User: The target is a DUF1330 domain-containing protein from Gammaproteobacteria, or possibly one domain of it.

Target sequence: MTFYSVMAITPTDDSWVPEYMRAIKGLVDKHHGQFLARTNRHQRLEGRGEDAAVRIIVAWPSKQAALDFLNDAEYAPHLAARSRGAINHHFLIEGCVNL

The starting minibinder, 91 residues long: MKLSREIREEALRELYRILEGVEKGNYDADDVSDVLMDIKDDAKDSGLLSPEQMEVLAELIRKLTMLLNFGGDISDKEAAVEALIEFFERN

Here is the predicted structure of the unmutated complex.
Amino acid sequence: MTFYSVMAITPTDDSWVPEYMRAIKGLVDKHHGQFLARTNRHQRLEGRGEDAAVRIIVAWPSKQAALDFLNDAEYAPHLAARSRGAINHHFLIEGCVNL
Amino acid sequence: MKLSREIREEALRELYRILEGVEKGNYDADDVSDVLMDIKDDAKDSGLLSPEQMEVLAELIRKLTMLLNFGGDISDKEAAVEALIEFFERN
């Protein structure tokens, strides 16, 4: 069952970004993820809250694939850098209509 | 300290390609990020730039990477690419 990472990211320190961008596509591909969106071009249509700098949607073939990516030792230093250097809102959601 | 003609010309060729892509809104951010890091690595591995010059290059690449991936209007992106072009024309 497809799962989606839905992220909103605002860098607060940008020193980590070039190395992160070099690494991230290969790590997502390794775990069979597919970027559906990665963009700074987004518009609030309703609701309140802080606007993020970037919005990201990644499709995963399963929940386990998304968690295996998140826990990948090769990703760990990049995850740590992003956690220190950005405001992150990050959800993993089930790709089904069950309400 | 000065880069060799070959290294300078290759970097400028890539930067003008990136500038055209930014102007037309037609670029792949992952590909551009890879190219920018290759340009930095080639300049570093040459040994021809001072630590100060390498710090300037790293900062210019960081600024452009931020604009391409996390927000900026077209004129800011163009200015950041042009600053890199100027760096390689001077050094």

Where is the site?

Model: It spans the target's helical residues from Trp16 to Lys25, strand residues including Pro11, Phe35, Arg38 and Val54, and loop residues Asp14, Ser15 and Asn40. The binder faces it with helices 2 and 3. All structures and binding effects here are predicted, and none is measured.

User: The first round is R62E. The binder's Arg62, in helix 3, packs against the target's Asp14 and Pro18 and forms a salt bridge with Asp14. Does affinity rise or fall?

Model: Neither, by prediction, so the start remains the running best. Glu62 lies against the target's Ser15 and Pro18, and the binder's Phe70 gains a backbone hydrogen bond to Asn40. The salt bridge appears dispensable.

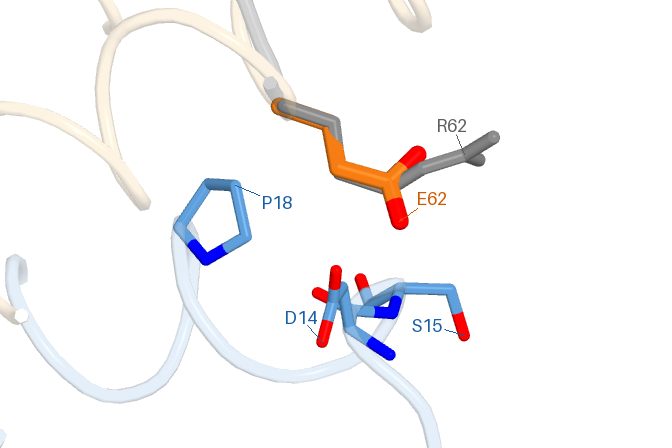
R62E beside the target's Asp14, Ser15 and Pro18, with the old side chain gray, the new one orange and target residues blue. Throughout, dashed lines are the polar contacts of just the one model drawn; only those that persist from model to model count as bonds in the text.

User: Is F70L favourable? Phe70, in helix 3, rests on the target's Pro11, Val17 and Val54.

Model: It is predicted to be unfavourable, and no reliable pose emerges. Leucine may be too small to cover this nonpolar patch as the ring does.

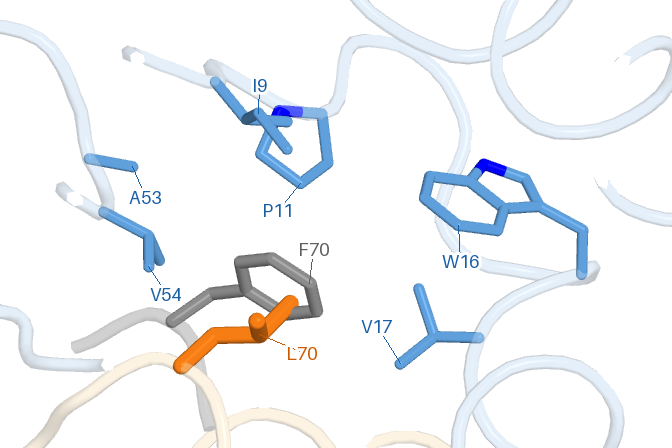
F70L with the target's Pro11, Val17 and Val54.

User: Does D30M/M37V change the binder's hold? In helix 2, Asp30 touches the target's Lys25 and pairs with Arg38, while Met37 lies on Pro18 and Arg22.

Model: Yes, the modelled hold improves, making this the running best. Met30 packs against the target's Phe35 and Arg38, and Val37 keeps the old partners. The binder's Lys40 now pairs with the target's Glu19, though Asp41 also nears that like charge, and Asn69 reaches Arg38. Nonpolar packing may outweigh the lost salt bridge, but neither edit can be credited alone.

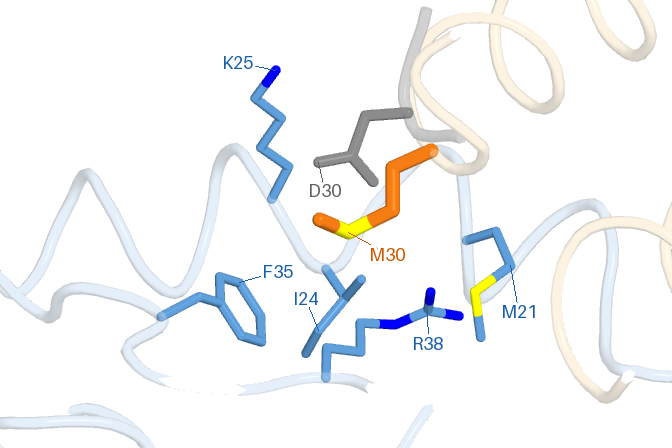
D30M with the target's Lys25, Phe35 and Arg38.

User: Does I61T gain or lose affinity? Ile61, in helix 3, touches the target's Pro18.

Model: It loses predicted affinity. Thr61 makes no lasting contact, probably being too short and polar to cover the proline.

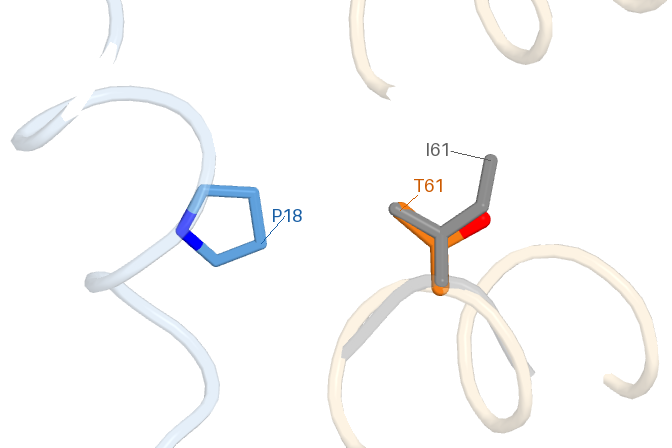
I61T next to the target's Pro18.

User: Is N69Q favourable? Asn69, in helix 3, packs against the target's Met21 and Arg38 and hydrogen-bonds to Arg38.

Model: It is computed to be unfavourable. Gln69 keeps Met21 and the hydrogen bond, and backbone bonds form to the target's Arg38 and Asn40. However, the binder's Met30 leaves Arg38 and Phe70 leaves Met21, so the longer side chain may disturb nearby packing.

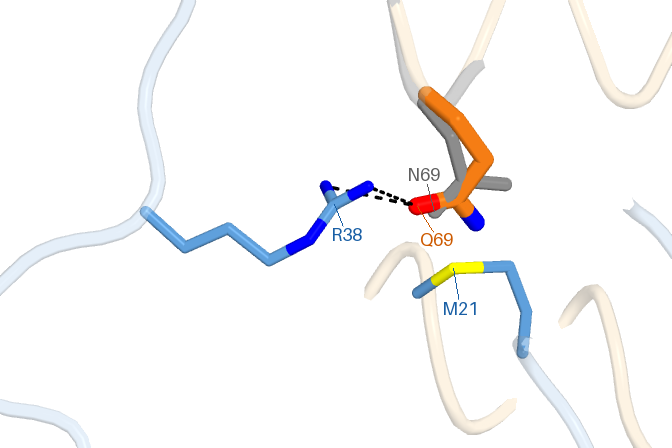
N69Q with the target's Met21 and Arg38.

User: Does M30I/D41F alter the hold? Met30 lies on the target's Phe35 and Arg38, and Asp41 pairs with Arg22 near Glu19.

Model: Yes, the predicted hold weakens, with no dependable pose. Losing methionine's reach or aspartate's salt bridge could each be responsible.

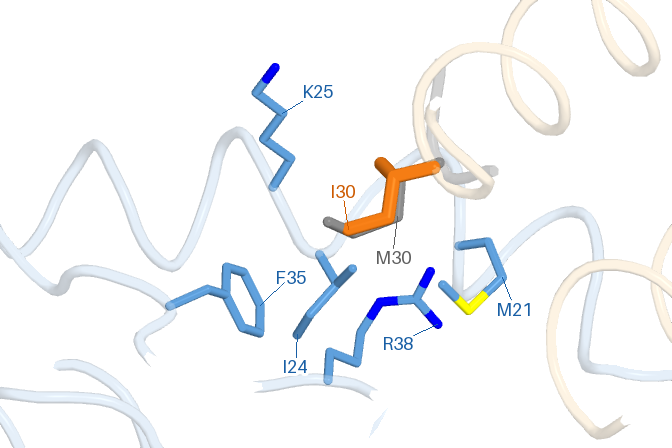
M30I with the target's Lys25, Phe35 and Arg38.

User: What happens to affinity with N69D/G71A? Asn69 contacts the target's Met21 and Arg38, and Gly71, in a loop, grazes Asn40.

Model: Predicted affinity falls sharply, and the pose is uncertain. A charge beside the target's Met21 may be costly, or the loop may need glycine's flexibility.

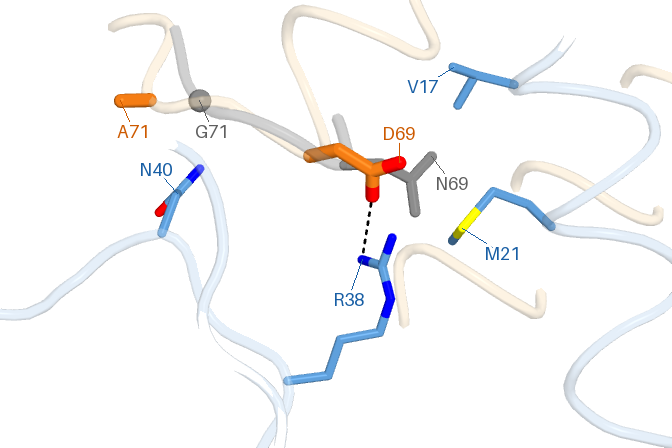
N69D/G71A with the target's Met21, Arg38 and Asn40.

User: Is A29G/R62H favourable? Ala29 brushes the target's Arg38, while Arg62 lies on Asp14, Ser15 and Pro18, pairing with Asp14.

Model: It is unfavourable in the prediction, which finds no convincing pose. Glycine may loosen helix 2, or histidine's ring may fit poorly.

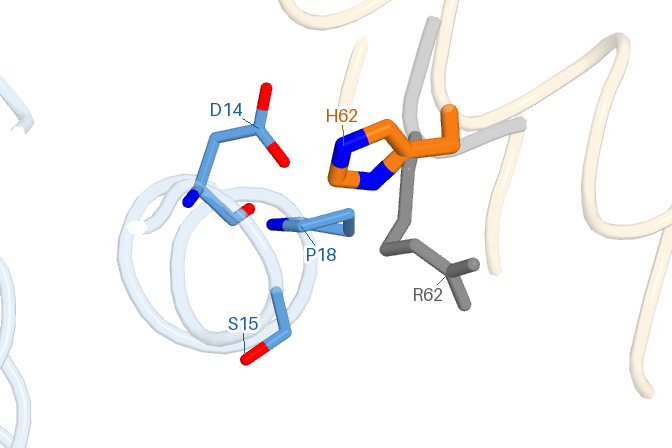
R62H with the target's Asp14, Ser15 and Pro18.

User: Does I61Y/F70L hold on differently? Ile61 touches the target's Pro18, and Phe70 now covers Pro11, Val17, Met21, Ala53 and Val54.

Model: Yes, the modelled hold is much weaker, without a reliable pose. F70L was already a setback alone, and a bulky tyrosine may add crowding.

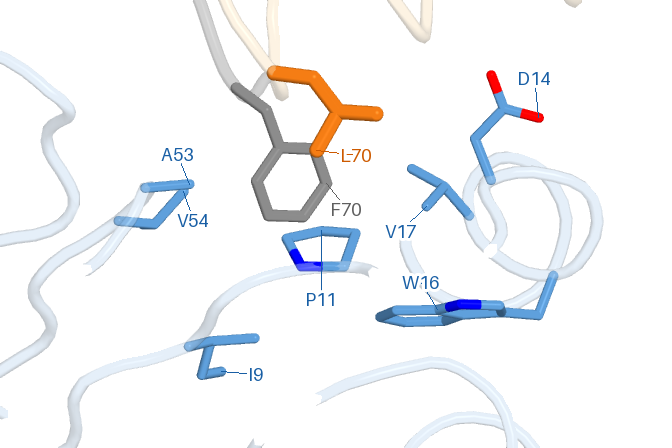
F70L among the target's Ile9, Pro11, Trp16, Val17, Ala53 and Val54.

User: Does A29V/D38G gain or lose affinity? Ala29 grazes the target's Arg38, and the binder's Asp38 forms a salt bridge with Arg22.

Model: It is expected to lose affinity. Val29 only skims the target's Met21 and Arg38, and Gly38 hardly meets Arg22. The binder's Met30 gains contact with Met21 as Phe70 loses it. The missing salt bridge is a plausible cause, as is glycine in a helix.

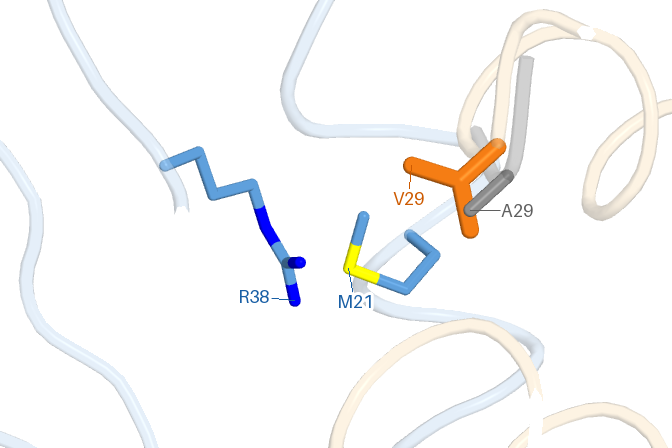
A29V near the target's Met21 and Arg38.

User: Is S33T/V37A favourable? Ser33 sits against the target's Met21, and Val37 against Pro18 and Arg22.

Model: The prediction is unfavourable. Thr33 keeps Met21, but Ala37 touches only Arg22. The binder's Lys40 and Asp41 move away from the target's Glu19, and Phe70 from Met21. Alanine may be too small to bridge to Pro18, though threonine could contribute.

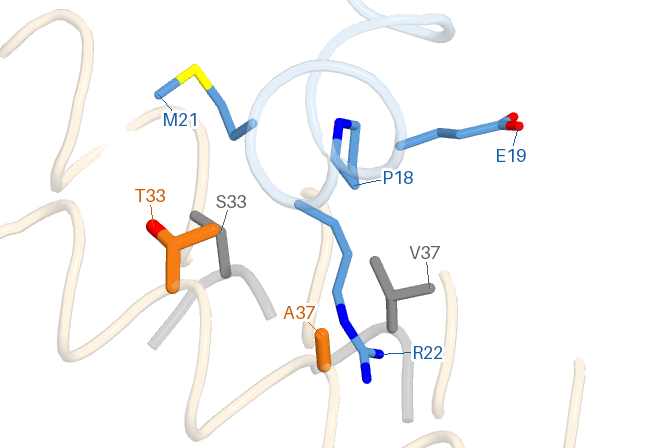
S33T/V37A with the target's Pro18, Glu19, Met21 and Arg22.

User: Does F70Q change the hold? Phe70 covers the target's nonpolar patch around Pro11, Val17 and Val54.

Model: Yes, the computed hold drops steeply, and no trustworthy pose remains. A polar amide is probably a poor partner for this surface.

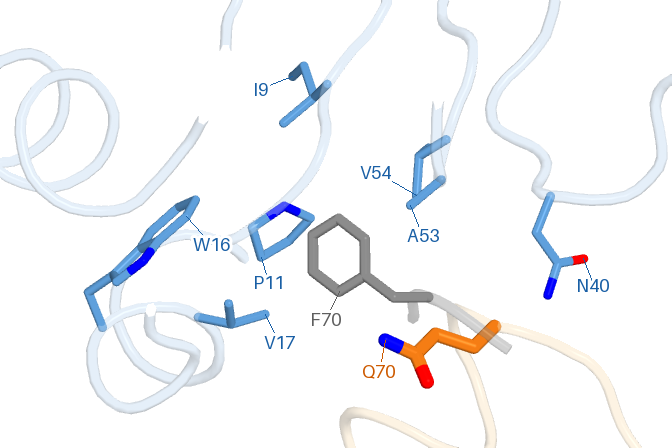
F70Q with the target's Pro11, Val17, Asn40 and Val54.

User: How does affinity respond to D31N/I61F? Asp31 pairs with the target's Lys25, and Ile61 touches Pro18.

Model: Predicted affinity is far lower, with the pose unresolved. As with tyrosine, a ring at binder position 61 may crowd the interface, although the charge lost at 31 could also matter.

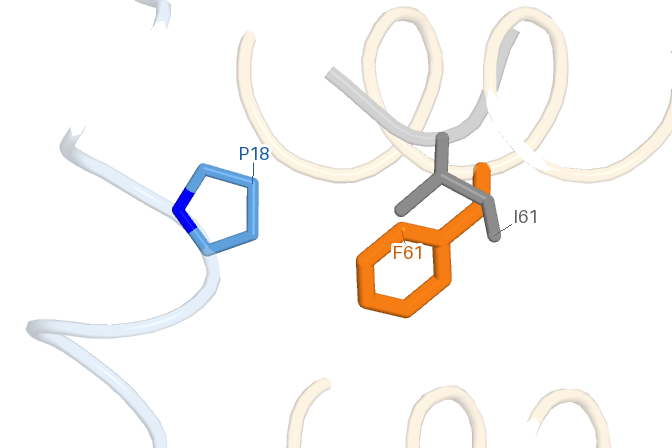
I61F beside the target's Pro18.

User: Is D38T/F70L favourable? The binder's Asp38 pairs with the target's Arg22, and Phe70 covers the patch around Val17.

Model: It is modelled as unfavourable and has no settled pose. F70L could explain that alone, so the effect of threonine is unclear.

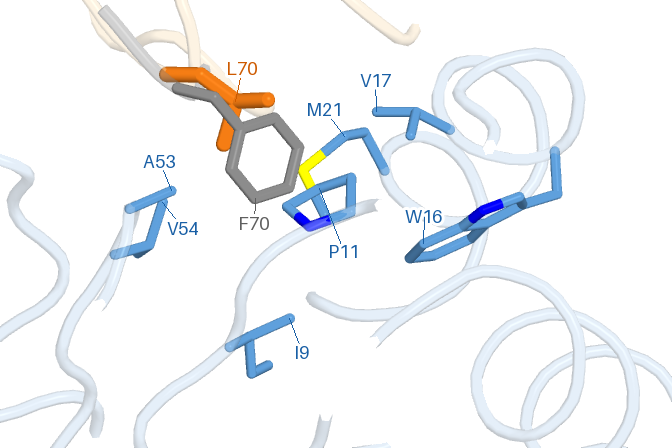
F70L with the target's Pro11, Val17, Met21 and Val54.

User: Does D31L/I61M affect the hold? Asp31 has its salt bridge to the target's Lys25, and Ile61 its contact with Pro18.

Model: Yes, the expected hold weakens, and the pose is doubtful. Leucine cannot pair with lysine, and flexible methionine may fit less snugly than isoleucine; either could explain it.

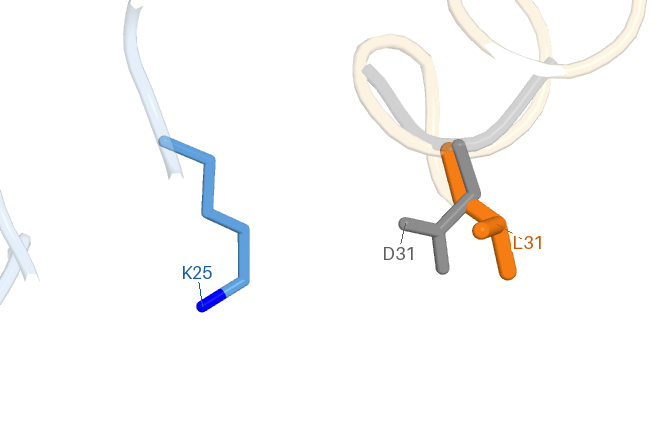
D31L near the target's Lys25.

User: Does R62A gain or lose affinity? Arg62 lies across the target's Asp14, Ser15 and Pro18, with a salt bridge to Asp14.

Model: It gains a great deal of predicted affinity and becomes the running best. Ala62 still touches the target's Asp14 and Pro18. The binder's Met30 picks up Met21, and Phe70 trades Met21 for Trp16. Since glutamate was neutral here, the benefit probably comes from small size, which may let the helix settle better.

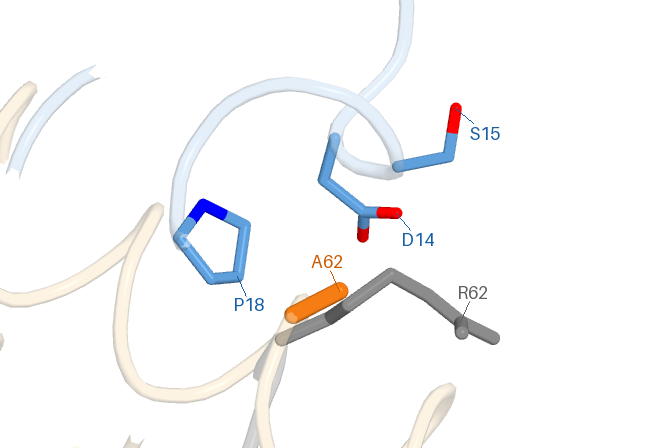
R62A with the target's Asp14, Ser15 and Pro18.

User: Is T65V/M66T favourable? In helix 3, Thr65 rests on the target's Val17 and Pro18, and Met66 on Pro11 and Asp14.

Model: It is predicted to be favourable, and takes over as the running best. Val65 adds the target's Met21, which the binder's Ser33 no longer packs against. Thr66 keeps the old partners and hydrogen-bonds to Asp14. Each side chain seems better matched to its neighbours, but their shares cannot be separated.

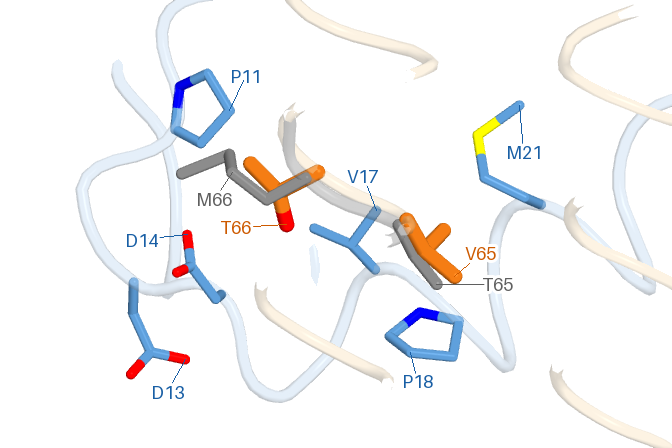
T65V/M66T with the target's Pro11, Asp14, Val17, Pro18 and Met21.

User: Does D31E/S33V change the hold? Asp31 now has no steady partner, and Ser33 only grazes the target's Met21.

Model: Yes, the modelled hold weakens. Glu31 also finds no partner, while Val33 packs against the target's Pro18, Met21 and Arg22. The binder's Asp34 loses its backbone hydrogen bond to Arg22, and Val65 loses Met21, so the added bulk may displace better contacts.

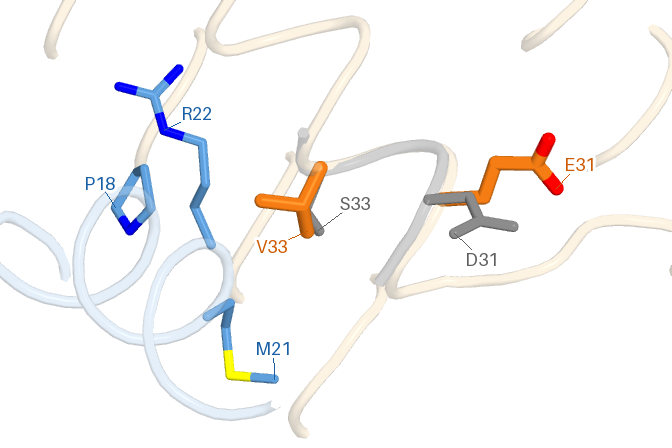
D31E/S33V with the target's Pro18, Met21 and Arg22.

User: Which design is best overall?

Model: The one carrying D30M/M37V/R62A/T65V/M66T. It is predicted to bind far better than the start, with a confidently modelled interface.

Its sequence: MKLSREIREEALRELYRILEGVEKGNYDAMDVSDVLVDIKDDAKDSGLLSPEQMEVLAELIAKLVTLLNFGGDISDKEAAVEALIEFFERN

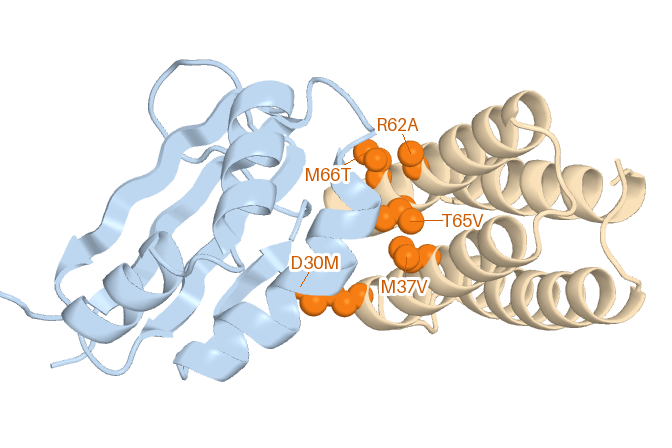
The whole final complex, with the target pale blue, the binder pale orange and side chains that differ from the start as orange spheres.

User: What does this target want from a binder?

Model: The predictions favour an aromatic anchor, Phe70, on the target's Ile9, Pro11, Trp16, Val17, Ala53 and Val54. Around the target's Pro18 they favour compact side chains: alanine at binder position 62, valine at 37 and 65, and isoleucine at 61. Met30 supplies flexible nonpolar reach to the target's Met21, Lys25, Phe35 and Arg38.

Polar contacts complete the modelled interface. The binder's Thr66 hydrogen-bonds to the target's Asp14, and Asn69 to Arg38. The binder's Asp34, Asp38 and Asp41 pair with the target's Arg22, and Lys40 with Glu19.

The predictions disfavour leucine or glutamine at binder position 70, threonine at 61 and glutamine at 69. On the less certain evidence of paired edits, they also disfavour rings at 61, aspartate at 69, extra bulk at 33, alanine at 37 and removing the acids that face the target's Arg22.